# Design review: a nanobody against a Campylobacter RelE/ParE family toxin

The target is a RelE/ParE family toxin from a type II toxin-antitoxin system of an unclassified Campylobacter. The binding site is a helical surface where hydrophobic and aromatic side chains lie between glutamates.

Target sequence: MRKITYNSRFESEILGIVEFIARRDGFARAEKLYNEIYAKIAKIPYMPFAYRLDPMANDKNTRDLIYKGFVVPFYISSDKIEILGIYKANLWSGGQNYDMP

Starting nanobody (VHH): QVQLVESGGRLVQTGGSLRLSCAASGDTFSIKSMGWFRQAPGKEREFVAAIVWSKDFTYYADSVAGRFTISRDNAKNTVALQMNSLKPEDTAIYYCAASKRLLTSSGVDYWGQGTQVTVSS

Folding the sequences together gives this model.
Amino acid sequence: MRKITYNSRFESEILGIVEFIARRDGFARAEKLYNEIYAKIAKIPYMPFAYRLDPMANDKNTRDLIYKGFVVPFYISSDKIEILGIYKANLWSGGQNYDMP
Amino acid sequence: QVQLVESGGRLVQTGGSLRLSCAASGDTFSIKSMGWFRQAPGKEREFVAAIVWSKDFTYYADSVAGRFTISRDNAKNTVALQMNSLKPEDTAIYYCAASKRLLTSSGVDYWGQGTQVTVSS
Repeated sequence: MRKITYNSRFESEILGIVEFIARRDGFARAEKLYNEIYAKIAKIPYMPFAYRLDPMANDKNTRDLIYKGFVVPFYISSDKIEILGIYKANLWSGGQNYDMP
Repeated sequence: QVQLVESGGRLVQTGGSLRLSCAASGDTFSIKSMGWFRQAPGKEREFVAAIVWSKDFTYYADSVAGRFTISRDNAKNTVALQMNSLKPEDTAIYYCAASKRLLTSSGVDYWGQGTQVTVSS
């Protein structure tokens, strides 16, 4: 199984999302989402190539986990899965412009 | 190995104020967040407040928001909980907690021994 590593961009971005949700909806709601996202990430190594190609990358090894409107891009190497970031997708966009907080 | 030591718990009157302190020692470089939980008699331990070490992000349980303030002293690896407008419902053992990640209800790596806070009518 490939080992999961977290880019510092992801670490900063997930905290920003948690802070935004906690201020709006309370920490319990933010905590639930935080835990759910990490649980989904933990499943990536089972079938990493089953995830959709990242439309912003011209690279077959860059894939997206999509969960509750959040996009988590990751890179697949021979021995690792690197989590690159997280952002809120614009569900109404037909283009490649994602709505970010 | 990280040790957390709480202090400051005592008896106070309703409407009063109290400041708790927690000092971290040992291999503290791995700690990313610290905070407080509490447990009233016959109840589950519940989250109270936390602070993320690397940025100015503090967060609180709804029941204490606006009344409690968490702060830190990086030079001493210490966090403090300023508790104002205390109510009898705040009576509990208060535990310092630390995490290598975001401190959450299920994401605690280190616990303190606890300090008793009693709020009288």

Residues are numbered sequentially along each chain, without an antibody numbering scheme. All structures and binding outcomes here are computational estimates, and none has been measured.

In the starting design, CDR2 meets target V18, E19 and F27, and framework residue F47 also rests on target F27. CDR3 covers target L15, V18, F27, E31, Y34 and Y38. Each variant is made from the current lead, initially this design, and every substitution is in the binder.

## 1. F57Y/S105K

Binder F57 in CDR2 lies against target V18 and E19, while S105 in CDR3 hydrogen-bonds to target E31 through both backbone and side chain. Put simply, F57Y/S105K is predicted to make the binder stick far less tightly.

No reliable bound arrangement emerges, and the starting design stays. Lysine may complement the charge of target E31 yet lack serine's short hydrogen-bonding geometry, though the added hydroxyl at 57 could also be responsible.

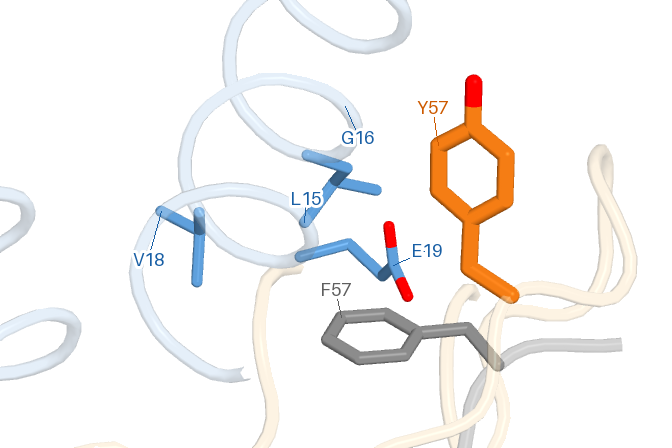
F57Y beside target L15, G16, V18 and E19, with the old side chain in gray, the new one in orange and target residues in blue. In every panel, a dashed line is a polar contact in that particular model; the discussion ignores those that don't recur across predictions.

## 2. R101L/S106T

In CDR3, R101 rests on target Y38, and S106 only grazes target E31 and N35. The R101L/S106T variant is expected to bind far more avidly than the current lead, and both substitutions are carried forward.

L101 contacts target E11, L15 and Y34, while T106 stays peripheral. Binder K55 trades its salt bridge with target E19 for contact with L15. Binder F47 leaves target F27, and binder L102 loses its backbone hydrogen bond to target Y34. Better hydrophobic packing at 101 plausibly outweighs these losses, although T106 may contribute.

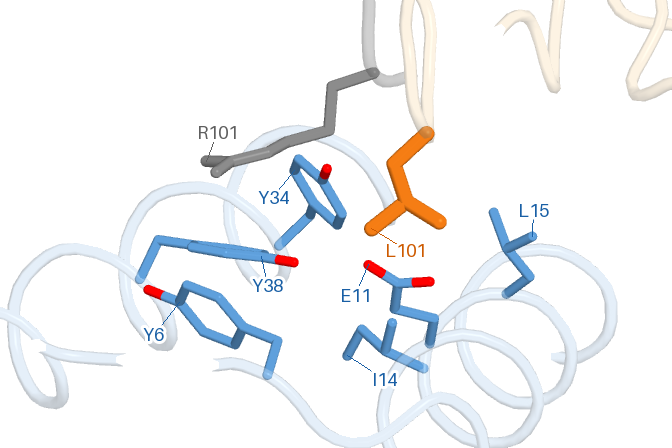
R101L among target E11, L15, Y34 and Y38.

## 3. S54L/F57L

In CDR2, S54 has no stable contact with the target, and F57 now covers target V18, E19 and A22. Benchmarked against the current lead, S54L/F57L ranks far lower for predicted binding.

L54 reaches target L15, but binder K55 loses its own contact there. L57 keeps target E19 and A22 and gives up V18. Leucine may cover this stretch of helix less well than a flat ring, and L54 may merely displace a neighbor.

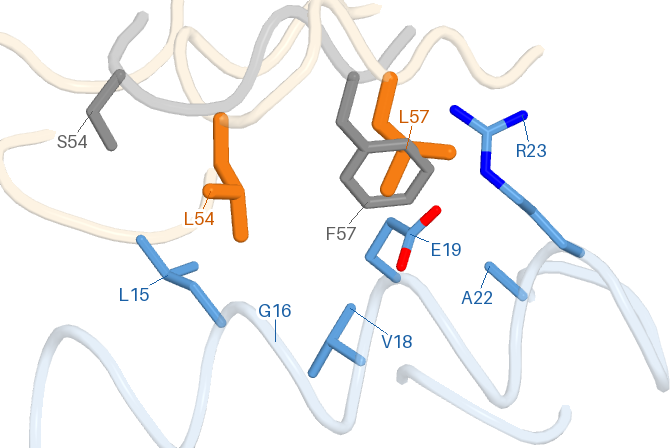
S54L/F57L beside target L15, V18, E19 and A22.

## 4. L101N/L102I/T106G

Binder L101 touches target E11, L15 and Y34, L102 sits among target L15, V18, F27 and Y34, and T106 brushes target E31 and N35. After L101N/L102I/T106G, the modelled binder holds on far more loosely than the current lead does.

Its placement becomes uncertain. Asparagine brings a polar amide to a largely hydrophobic patch, and isoleucine branches closer to the backbone than leucine, so either could spoil the fit of CDR3.

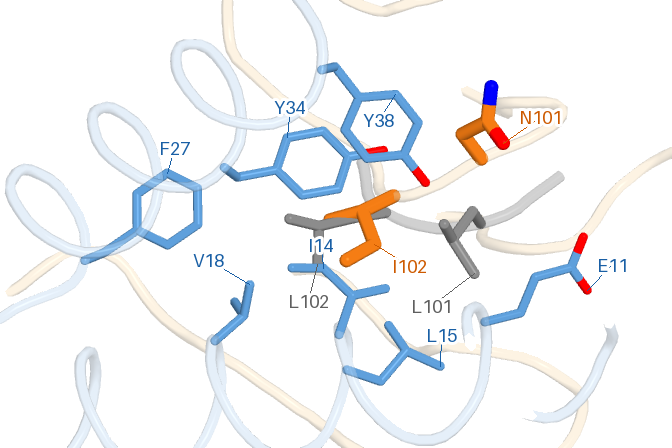
L101N/L102I with target E11, L15, V18, F27 and Y34.

## 5. K32G/F57V

K32 in CDR1 forms a salt bridge with target E11, and binder F57 lies over target V18, E19 and A22. Carrying K32G/F57V, the binder is predicted to bind far worse than the current lead.

The new contacts cannot be assigned with confidence. Glycine cannot supply the salt bridge and valine has much less reach than phenylalanine, so both changes may cost something.

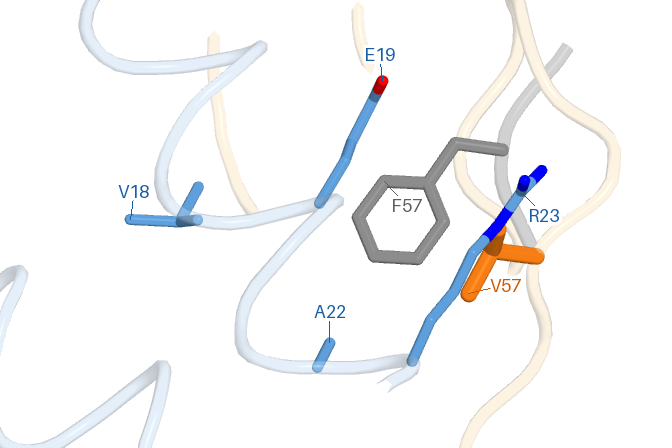
F57V facing target V18, E19, A22 and R23.

## 6. F57L/S105G/T106V

Binder F57 contacts target V18, E19 and A22, S105 hydrogen-bonds to target E31, and T106 skims target E31 and N35. With F57L/S105G/T106V included, the binder is expected to underperform the current lead by a wide margin.

No dependable complex results. F57L has now appeared in two poor variants, which hints that the ring matters. Glycine at 105 also removes a hydrogen-bonding hydroxyl and may loosen the loop.

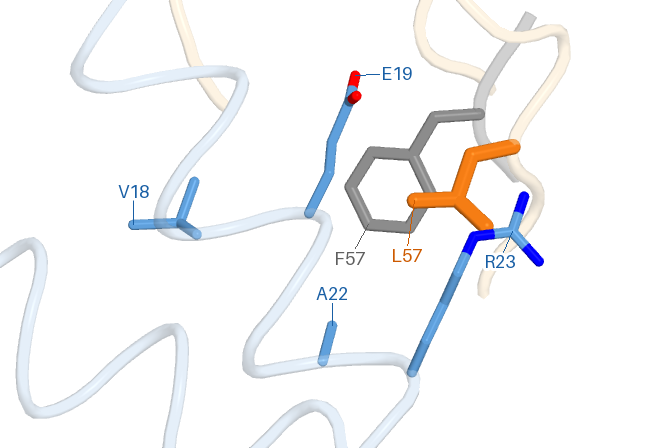
F57L facing target V18, E19, A22 and R23.

## 7. L103V/T106G

Both CDR3 residues are marginal to the interface, with L103 lightly touching target F27 and T106 grazing target E31 and N35. In short, L103V/T106G is predicted to make the binder stick less tightly than the current lead.

V103 still brushes target F27, while G106 has no lasting contact. So small a change in contacts does not explain the loss, which may come from altered loop shape or flexibility.

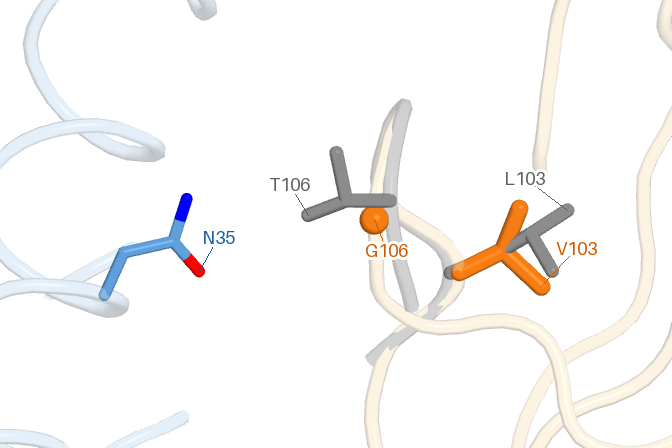
L103V/T106G shown with target N35.

## 8. D56Y/Y59H

In CDR2, D56 makes no consistent target contact, and Y59 leans on target F27. The D56Y/Y59H variant is expected to bind less avidly than the current lead.

Y56 finds no stable partner, and H59 still meets target F27. The smaller, more polar histidine may suit that phenyl ring less well, but the contacts alone do not settle the cause.

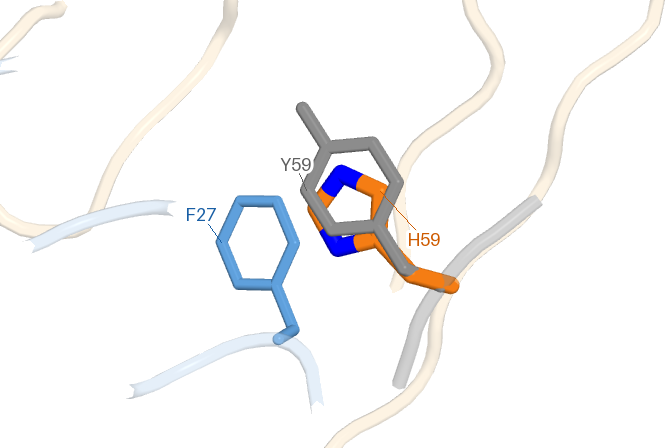
Y59H next to target F27.

## 9. F57K/L101M

Binder F57 covers target V18, E19 and A22, and binder L101 meets target E11, L15 and Y34. Measured against the current lead by prediction alone, F57K/L101M ranks far lower for binding.

The model cannot place this binder reliably. Lysine could in principle pair with target E19, but it probably replaces the ring's nonpolar surface poorly. The more flexible methionine may add to the loss.

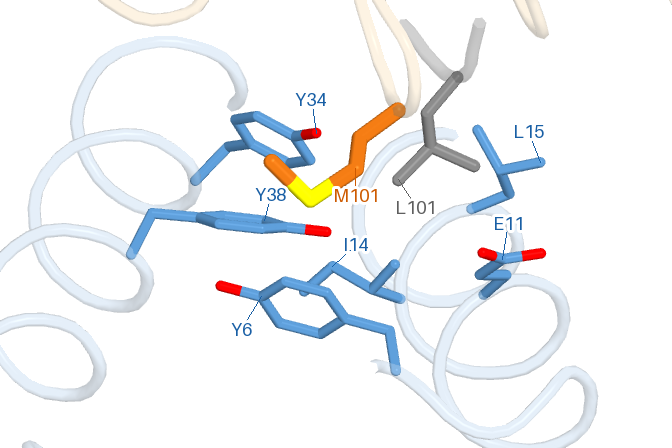
L101M among target E11, L15, Y34 and Y38.

## 10. Y59L/L102Y/L103G

All three binder residues adjoin target F27. Y59 rests on it, L103 brushes it, and L102 contacts it along with target L15, V18 and Y34. After Y59L/L102Y/L103G, the computed hold on the target is far looser than the current lead's.

The bound position is unresolved. Losing the ring at 59, placing a hydroxyl in the hydrophobic patch and freeing the backbone at 103 are all possible causes.

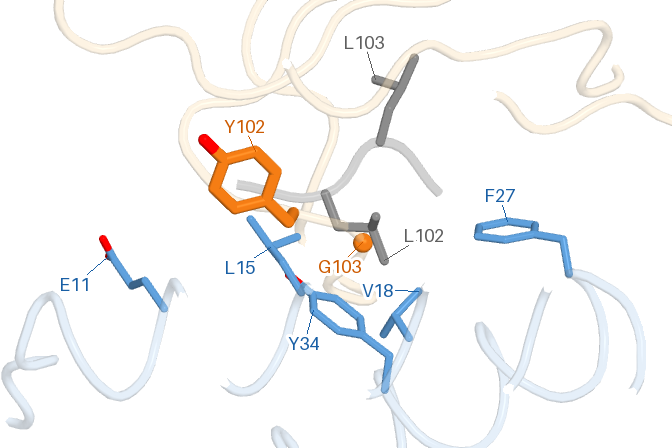
L102Y/L103G laid onto the current lead's pose, near target L15, V18, F27 and Y34.

## 11. Y59D/L102R

Binder Y59 contacts target F27, and L102 occupies the patch formed by target L15, V18, F27 and Y34. Carrying Y59D/L102R, the binder is modelled to bind far worse than the current lead.

No credible binding geometry is found. Both substitutions bring charge to nonpolar surfaces, where the cost of shedding water probably goes unrepaid.

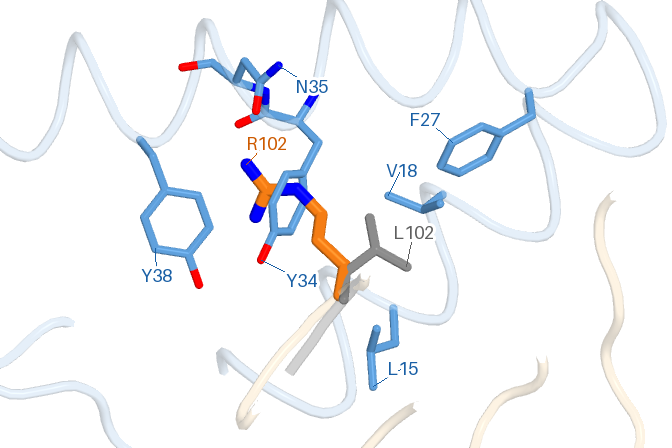
L102R overlaid on the current lead's pose, with target L15, V18, F27 and Y34.

## 12. D56G/L101D/T104P

Binder D56 has no regular target partner, L101 touches target E11, L15 and Y34, and T104 in CDR3 lies against target E31 and Y34. With D56G/L101D/T104P present, the binder is predicted to fall far short of the current lead.

The interface is too uncertain to describe. Aspartate at 101 may be repelled by target E11 while giving up hydrophobic contact, and proline may distort the backbone just before binder S105.

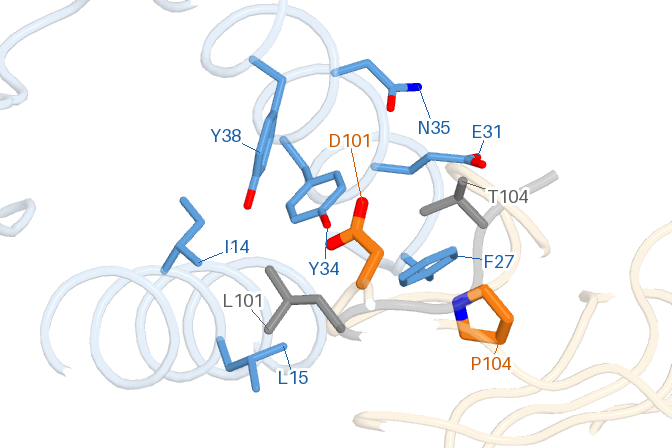
L101D/T104P laid onto the current lead's pose, near target L15, E31, Y34 and Y38.

## 13. K55W/T104V/T106Y

K55 in CDR2 rests on target L15, binder T104 contacts target E31 and Y34, and T106 skims target E31 and N35. Put simply, K55W/T104V/T106Y is expected to make the binder stick far less tightly than the current lead.

The binder adopts no well-defined position. Two bulky rings may be hard to accommodate, and valine removes the hydroxyl at 104, but these effects cannot be separated.

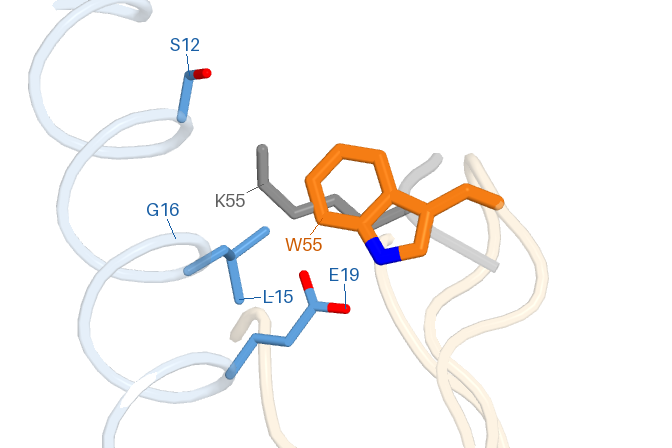
K55W overlaid on the current lead's pose, beside target S12, L15, G16 and E19.

## 14. W53F/K55R

In CDR2, W53 has no persistent target contact, and K55 lies against target L15. The W53F/K55R variant is predicted to bind more avidly than the current lead, and both substitutions are carried forward.

R55 keeps target L15, adds G16 and forms a salt bridge with E19. Arginine's length and broad charged tip plausibly let it pack and pair at once. F53 makes no stable contact, though it could influence the loop indirectly.

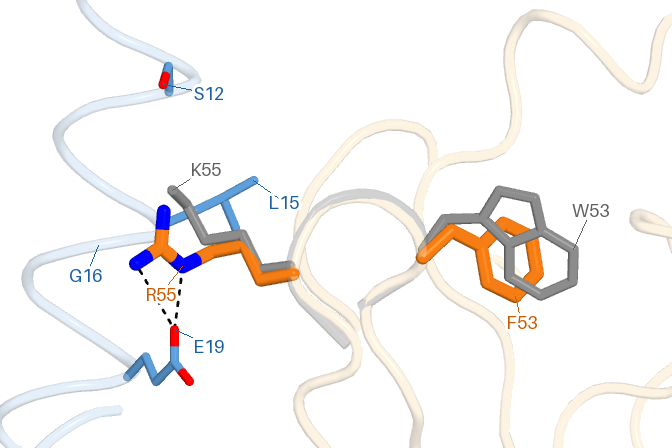
W53F/K55R with target S12, L15, G16 and E19.

## 15. R55F/L102F

Binder R55 touches target L15 and G16 and pairs with E19, while L102 sits among target L15, V18, F27 and Y34. Benchmarked against the current lead, R55F/L102F ranks far lower for computed binding.

F55 contacts target G16 and E19 but loses L15 and the salt bridge. F102 reaches only the residues that leucine already did. The likely reading is a loss at 55 with no compensating gain at 102.

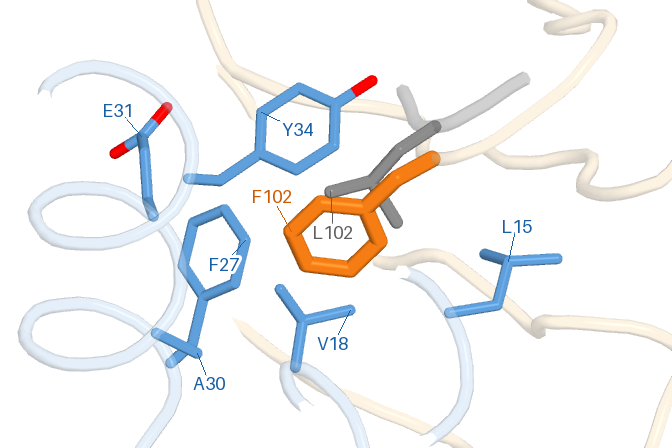
L102F among target L15, V18, F27, A30, E31 and Y34.

## 16. R55M/Y59L/T104R

Binder R55 spans target L15, G16 and E19, Y59 leans on target F27, and T104 meets target E31 and Y34. After R55M/Y59L/T104R, the binder is expected to hold on far more loosely than the current lead does.

No trustworthy structure of the complex emerges. Methionine cannot form the salt bridge, leucine removes an aromatic partner for target F27, and arginine may be too large for position 104.

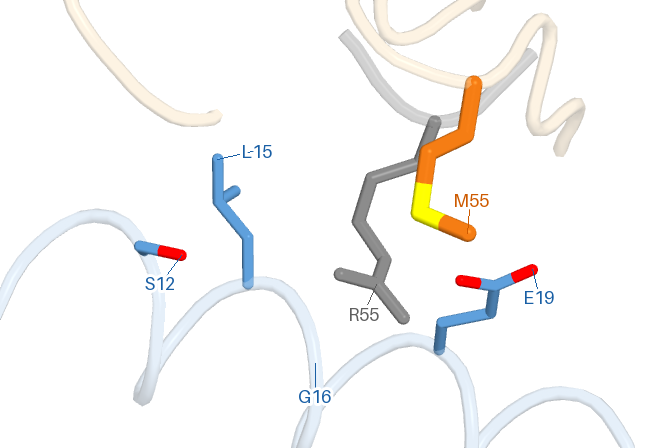
R55M laid onto the current lead's pose, beside target S12, L15, G16 and E19.

## 17. V52L/R55Y/L102W

V52 in CDR2 touches target L15, and R55 contacts target L15 and G16 while pairing with E19. Binder L102 lies among target L15, V18, F27 and Y34. Carrying V52L/R55Y/L102W, the binder is predicted to bind better than the current lead, and all three substitutions are carried forward.

W102 retains leucine's partners and extends to target A30 and E31. Y55 lies along target L15, G16 and E19 without a salt bridge, L52 stays on target L15, and binder F57 gains target R23. Unlike the phenylalanines of variant 15, these rings preserve the L15 contact at 55 and widen the coverage at 102, which may explain the different result.

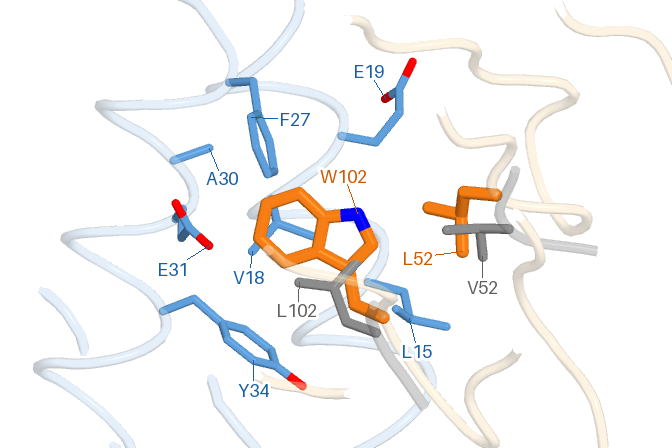
V52L/L102W with target L15, V18, F27, A30, E31 and Y34.

## 18. Y59F/T106P

Binder Y59 rests on target F27, and T106 just reaches target E31 and N35. With Y59F/T106P included, the binder is expected to underperform the current lead substantially.

Its position on the target is unclear. Proline may strain the backbone beside binder S105, or the tyrosine hydroxyl may matter in a way the contacts do not reveal.

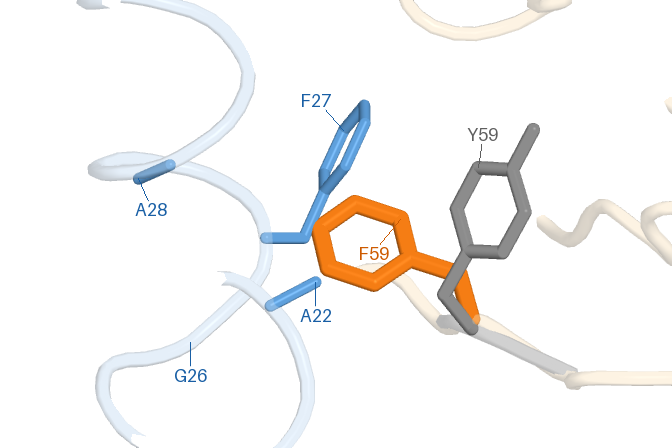
Y59F overlaid on the current lead's pose, near target A22, G26, F27 and A28.

## 19. Y55G/W102L

Binder Y55 lies along target L15, G16 and E19, and W102 covers target L15, V18, F27, A30, E31 and Y34. In short, Y55G/W102L is predicted to make the binder stick far less tightly than the current lead.

G55 has no stable contact, and L102 falls short of target A30 and E31. Binder L101 picks up target Y34 and Y38, but binder F47 leaves target F27 and S105 loses a hydrogen bond to target E31. Removing both large side chains probably sacrifices packing and shifts the remaining interface.

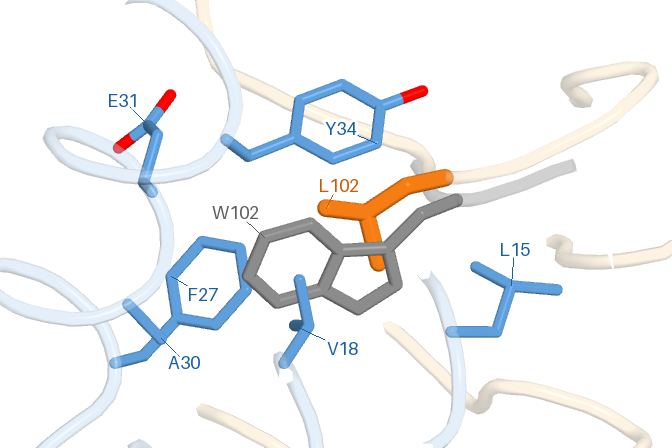
W102L among target L15, V18, F27, A30, E31 and Y34.

## The final design and what the target wants

The best design overall is variant 17, which carries V52L/W53F/K55Y/R101L/L102W/S106T relative to the start. It is predicted to bind far better than the starting nanobody, and its interface is modelled with confidence.

Final sequence: QVQLVESGGRLVQTGGSLRLSCAASGDTFSIKSMGWFRQAPGKEREFVAAILFSYDFTYYADSVAGRFTISRDNAKNTVALQMNSLKPEDTAIYYCAASKLWLTSTGVDYWGQGTQVTVSS

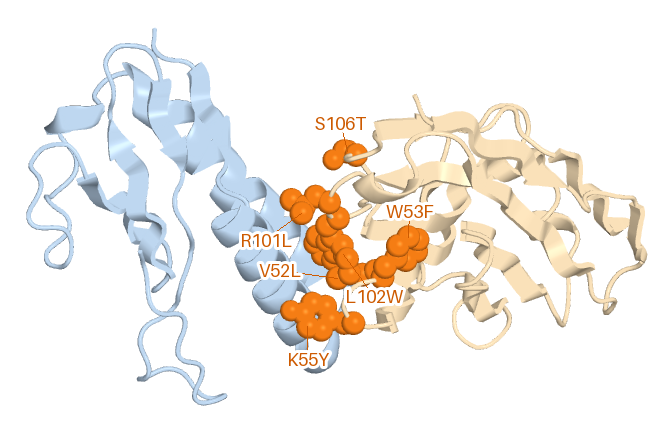
The whole final complex, with the target in pale blue, the binder in pale orange and the side chains that differ from the start as orange spheres.

Every variant combines substitutions, so preferences at single positions are inferences. The predictions favor hydrophobic coverage of target L15, V18, F27 and Y34 by CDR3, with leucine at binder 101 and tryptophan at 102, where leucine also serves in earlier leads. They favor keeping the small polar T104 and S105 against target E31, and binder K32 paired with target E11.

In CDR2, the predictions favor an aliphatic residue at 52 on target L15, phenylalanine at 57 along target E19, A22 and R23, and tyrosine at 59, which shares target F27 with framework F47. Position 55 does best with a long, polar-tipped side chain spanning target L15, G16 and E19. Both arginine and tyrosine appear in improved designs, so the salt bridge seems optional.

The predictions disfavor variants that put charge on the hydrophobic patch through 59, 101 or 102, replace F57 or Y59, or introduce glycine or proline at binder positions 103 to 106. Added bulk alone is not enough: larger side chains appear to help where they reach more of the target while preserving the packing already there.